Changes to a minibinder against toxin Doc

The target is toxin Doc from Bacillota.

Target sequence: MKRLTRHQVLRLHTMLINETGGCYGLRDEGLLDSALNAPFQSFDGEDLYQTVPAKAARLGFSLINNHAFIDGNKRIGILVMLTFLEMNGFTPDCTDDELIQLGLQLAAGQMDDRQLLDWIIDHV

Starting binder sequence: DREERLRRVIVRSLVVAAVLRAYETGTYRDRRFRRALARLRERHPELARSVSELAAELARNEDQ

Predicted starting complex, target first:
């Protein structure tokens, strides 16, 4: 399974701020590392999130809610989640409006990682 | 092509991100926002190079 490195995510965040606006900067490296590692956690020798969609949902949710960056946490969460899915052979079939609504729901705290997983499954 | 698919996902995600920021800041009617979206859609040379470099790097990531 392919993963993004911390350096790659930082490059994506810098590009995101350059193109869409906001403030640069990583507020807390530990919170970023926690978000990037959470999808790959195991318990009693078994992965907590076993599939690419399940890992992607956890990755997106954790980046949005951990607030590791000064700005753009919602935006980077969606960008990294979709990039992770594509790297591992999953392309959600949806419109830009559907993605925007997904992002707004996540930003408003209206969707947890299980509901995000269900959304991904319904579109791949 | 994996690299081209990654390039498309990154560009698409940047368009969505621009819209989300406009909603967050209340600026979706601002001329500067509409200009920024046009730049993303017109494949501005600096953006195209940056996205292509990241897409190529990500396409070379190995399984872990």

All structures and binding outcomes here are computed predictions, not assay measurements.

The first variant changes the binder at two sites, V15A and E57Y. V15 only grazes target D96, while E57 hydrogen-bonds to target Q8 and forms a salt bridge with target R11. Predicted binding comes out far weaker than for the start, which remains the running best. A15 makes no lasting contact, and Y57 lies against target H7, Q8 and R11. The lost polar bonds are a likely cost.

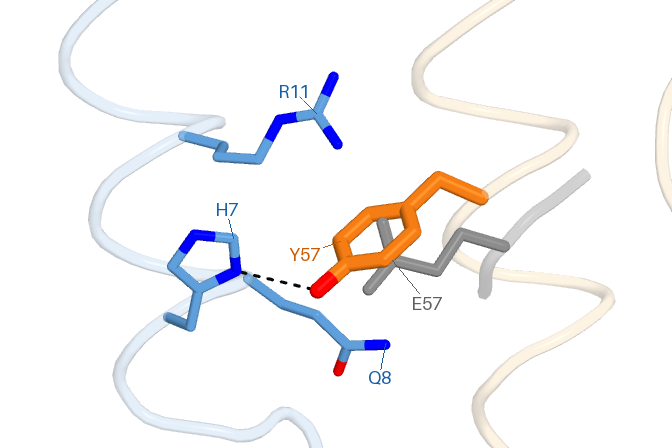
E57Y beside target H7, Q8 and R11, with the old side chain gray, the new one orange and target residues blue. Only one of the repeated predictions is pictured each time, with dashes for its possible hydrogen bonds; the description keeps to bonds found in a majority of the models.

Next come L14Y and Q64Y. Binder L14, in helix 1, touches target M15 and L16; the terminal Q64 touches target R3 and bonds backbone to backbone with target M1. The modelled interaction suffers. Y64 keeps those contacts, while Y14 adds target L79 and a hydrogen bond to the target L12 backbone. Binder R39 loses its salt bridge with target E19, which may offset these additions.

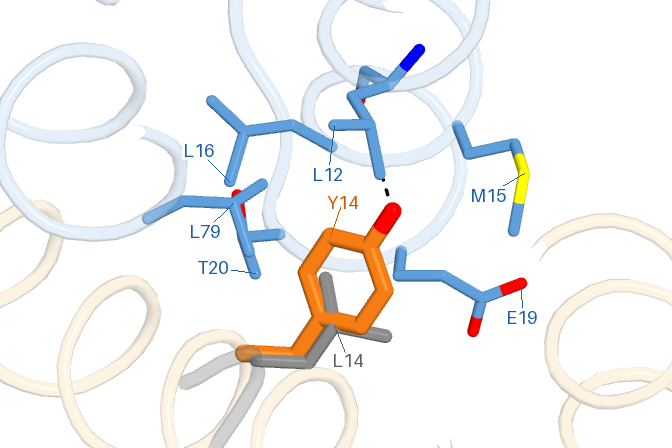
L14Y among target L12, M15, L16 and L79.

A17G and V19R alter helix 1, where A17 meets target R75 and V19 meets target I100. This variant is predicted to gain affinity, and both changes enter the running best. G17 makes little contact, whereas R19 keeps target I100 and forms a salt bridge with target D97. Arginine plausibly suits this spot by offering both a hydrocarbon stem and a charged tip, though neither change is tested alone.

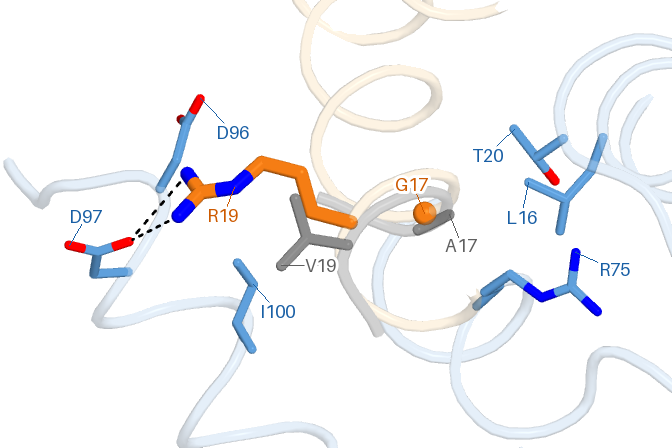
A17G and V19R near target T20, R75, D97 and I100.

R21K and A36K replace an arginine resting against target G21 and R75 and a helix 2 alanine just reaching target E19. The model gives essentially unaltered binding, and neither is kept. K21 pairs with target D71 but stays near the positive target R75, and K36 hardly engages. Lingering repulsion may limit the new pair's value.

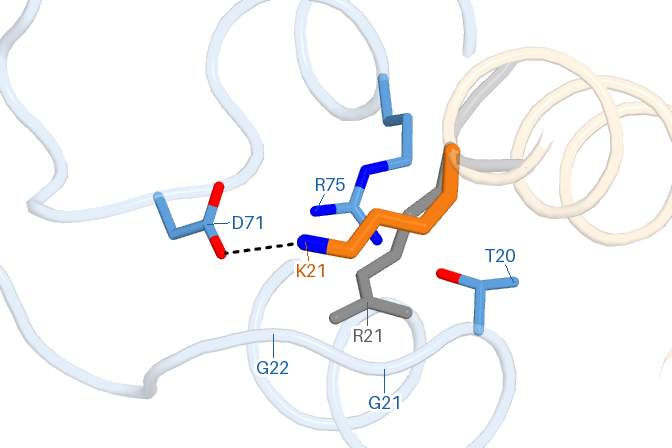
R21K near target G21, D71 and R75.

V16N and Q64F change a valine lying against target D96 and L99 and the glutamine beside target M1 and R3. Computed binding comes out weaker than for the running best. N16 hydrogen-bonds to target D96 but trades target L99 for I100, and F64 additionally reaches target F40. Position 16 may prefer a nonpolar side chain.

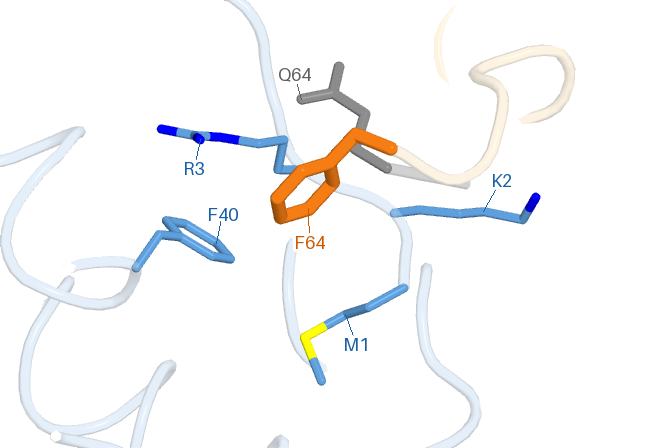
Q64F with target M1, R3 and F40.

G17W and Q64M replace the glycine skimming target T20 and R75 and that same terminal glutamine. The predicted interaction suffers greatly. M64 preserves the old contacts. W17 reaches target L16, K74, R75 and I78, but binder L20 and R21 lose target R75, and binder A18 loses target T20. The large ring probably displaces its neighbors.

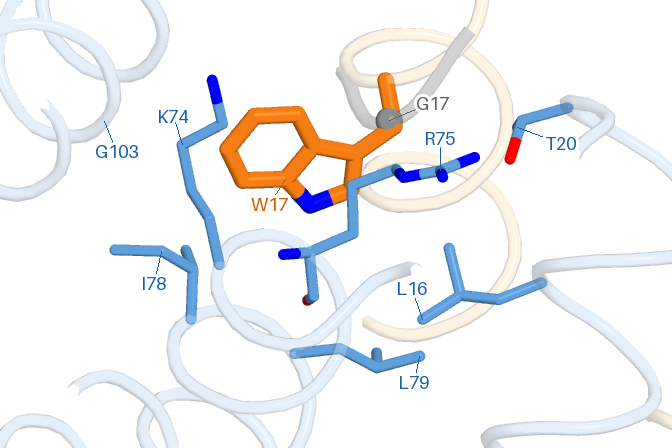
G17W among target L16, K74, R75 and I78.

R12L and S13E sit together in helix 1. R12 bonds to the target C94 backbone, pairs with target D96 and touches target L99; S13 touches target L79. The variant is expected to lose much affinity. L12 retains none of arginine's contacts, and E13 lies against target L79 and L82, near target E86. Both the lost anchor and an acid placed among leucines and a like charge could contribute.

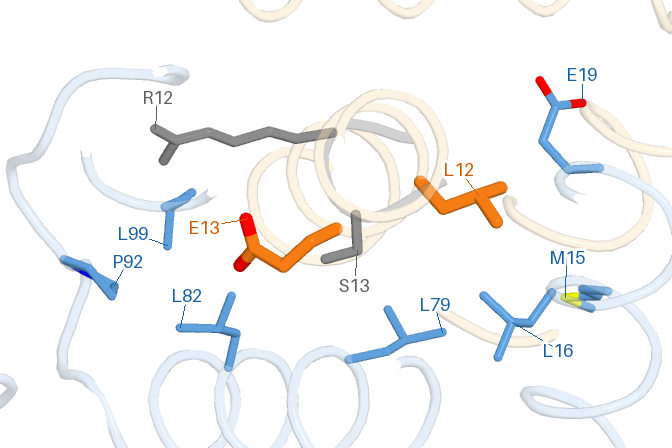
R12L and S13E with target M15, L16, L79, L82 and L99.

L6H and E57N replace a leucine touching target E86 and M87 and the helix 3 glutamate that holds target Q8 and R11. The model indicates impaired binding. H6 keeps the same neighbors, and N57 still bonds to target Q8 but cannot form the salt bridge. That suggests the charge matters, although the more polar histidine may also cost something.

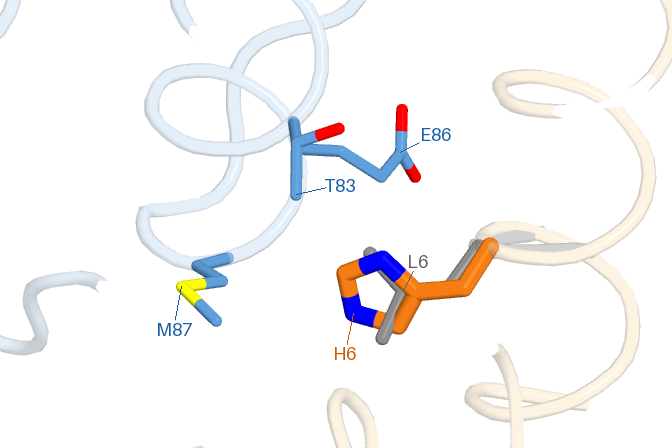
L6H beside target T83, E86 and M87.

V16L and E57K revisit the valine on target D96 and L99 and the glutamate paired with target R11. Predicted binding comes out far weaker than for the running best. L16 adds target I100, but K57 brings a positive charge up to target R11, and the binder's tail loses bonds to target M1 and K2. Repulsion may be loosening this end of the interface.

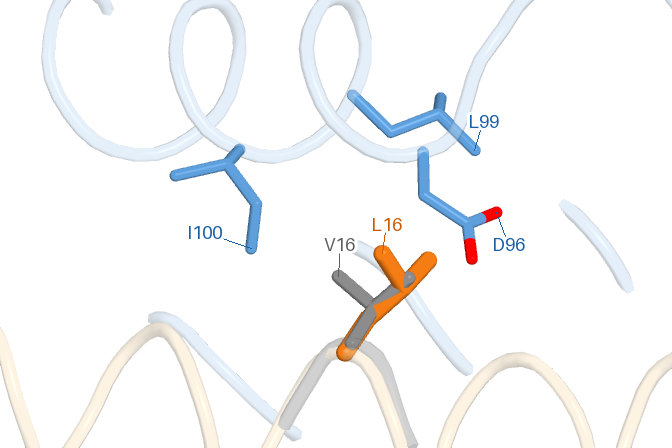
V16L with target D96, L99 and I100.

R5S and R39E replace arginines that form salt bridges with target E86 and E19, respectively. The computed interaction suffers. S5 manages a hydrogen bond to target E86, while E39 has no stable partner. These target acids seem to favor positive neighbors, though the two losses cannot be separated.

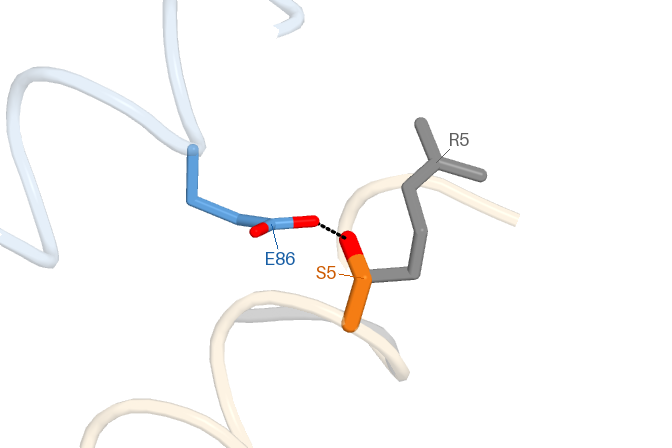
R5S beside target E86.

L54F and E57R alter helix 3, where L54 covers target R11, L12 and M15 and E57 holds target Q8 and R11. The variant is predicted to lose affinity. F54 adds contact with target Q8, but R57 gives up both polar bonds and faces target R11. Like charges again offer a reasonable explanation.

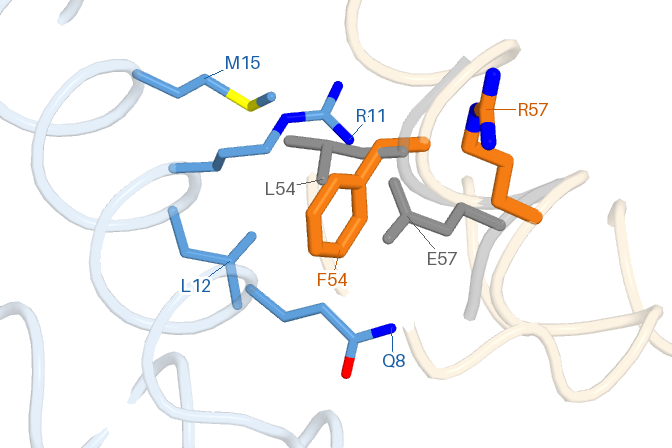
L54F and E57R against target Q8, R11, L12 and M15.

R5L and N61Y change the partner of target E86 and a tail asparagine that hydrogen-bonds to target K2, R3 and Q8 and touches target M87. The model gives severely impaired binding. L5 stays on target E86 without a salt bridge, and Y61 touches only target K2. Binder D63 and Q64 also lose bonds, so the compact asparagine may help position the whole tail.

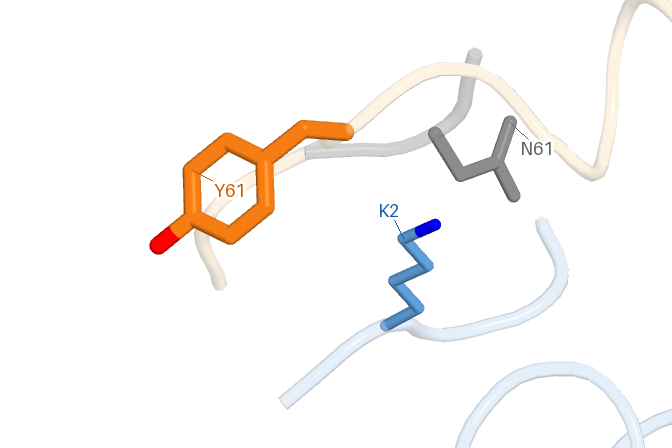
N61Y near target K2, with the old binder overlaid on the new pose.

V16N now comes with L20V. V16 contacts target D96 and L99, and L20 spans target R75, I100 and L104. Modelled binding comes out weaker than for the running best. N16 again bonds to target D96 and leaves target L99, while V20 reaches only target K74 and I100. Poorer coverage of this nonpolar patch is the likely cause.

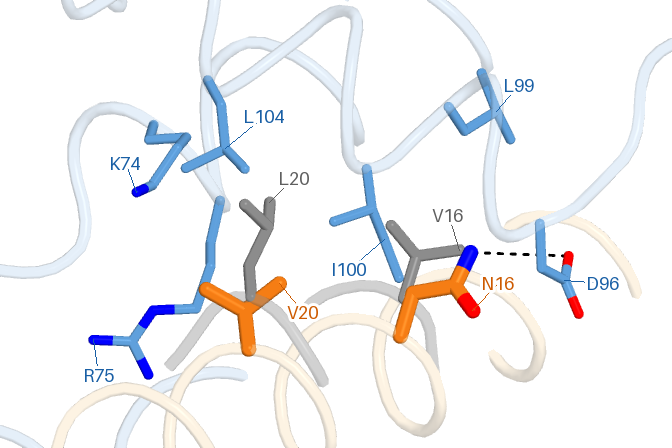
V16N and L20V with target K74, D96, L99, I100 and L104.

A18H and D63V replace an alanine against target T20 and a tail aspartate that touches target M1 and pairs with target K2. The predicted interaction suffers. H18 gains a hydrogen bond to the target E19 backbone, but V63 has no charge for target K2, and binder N61 loses its bond to that lysine. A looser tail may outweigh the gain.

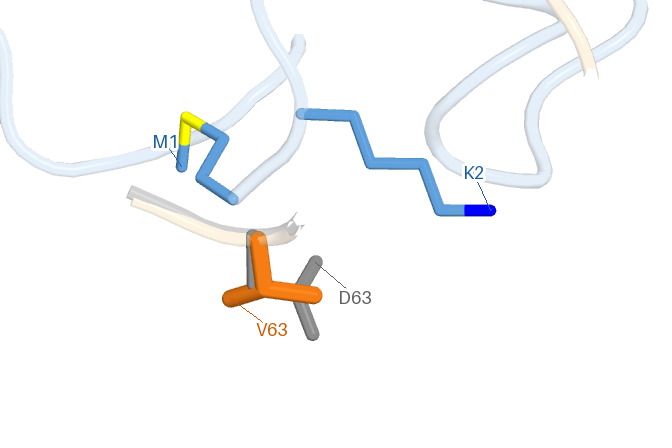
D63V beside target M1 and K2.

R19N and N61H change the arginine on target D97 and I100 and the asparagine bonded to target K2, R3 and Q8. The variant is expected to lose affinity. N19 keeps target I100 but not the salt bridge, and of the asparagine's hydrogen bonds H61 retains only that to target Q8. Either loss could account for the result.

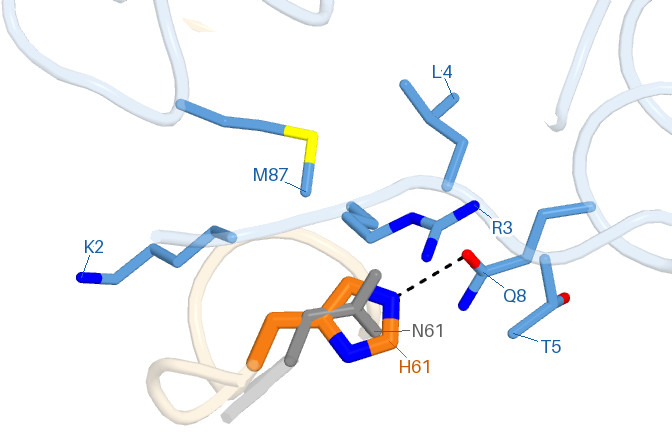
N61H among target K2, R3, Q8 and M87.

A18L and L54I replace the alanine on target T20 and the leucine over target R11, L12 and M15. The model indicates improved binding, and both join the running best. L18 stays on target T20, I54 exchanges target M15 for Q8, and binder L40 meets target E19. A snugger nonpolar fit is plausible, but the contacts do not clearly explain the gain or assign it to either change.

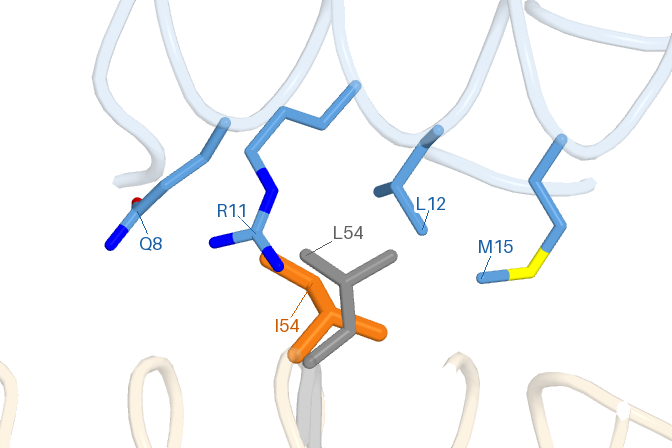
L54I against target Q8, R11, L12 and M15.

V9R and Y23R alter helix 1, where V9 touches target L82 and E86 and Y23 touches target L104. Predicted binding comes out about equal to the running best, which stands. Both arginines preserve those contacts, and R9 adds a salt bridge with target E86. It may add little because binder R5 already pairs with that acid.

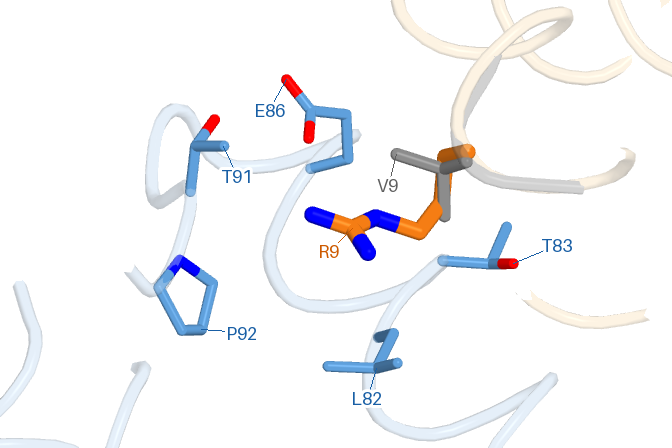
V9R near target L82 and E86.

The overall best carries A17G, A18L, V19R and L54I. It is predicted to bind far better than the start, with a confidently modelled interface.

Final binder sequence: DREERLRRVIVRSLVVGLRLRAYETGTYRDRRFRRALARLRERHPELARSVSEIAAELARNEDQ

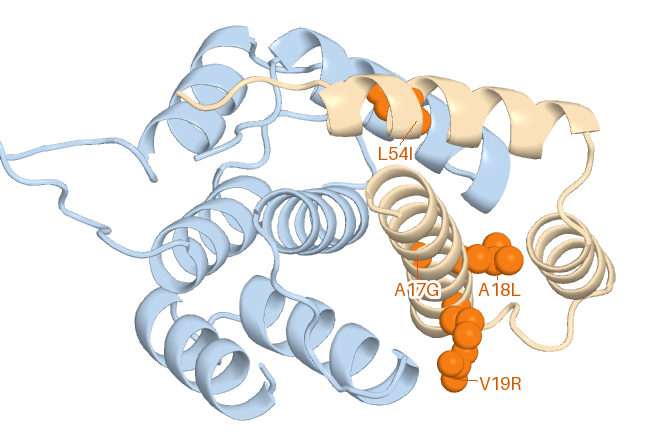
The final complex, with the target pale blue, the binder pale orange and side chains that differ from the start as orange spheres.

Because the changes come in pairs, preferences at single positions are inferences. The predictions favor a helix 1 with aliphatic side chains at binder positions 6, 14, 16, 18 and 20 and small residues at 13 and 17. Around these, they favor arginines at binder positions 5, 12, 19 and 39, facing target E86, D96, D97 and E19, respectively. Binder positions 9 and 23 tolerate arginine, and 21 and 36 tolerate lysine.

Near the target's N-terminus, the predictions favor binder I54, an acid at 57 for target R11, a hydrogen-bonding asparagine at 61 and an acid at 63 for target K2. They disfavor large rings at binder positions 14, 17 and 61, an acid at 13, asparagine at 16 and a neutral or positive residue at 57. Extra contacts that come at the expense of existing salt bridges are generally predicted to be a poor trade.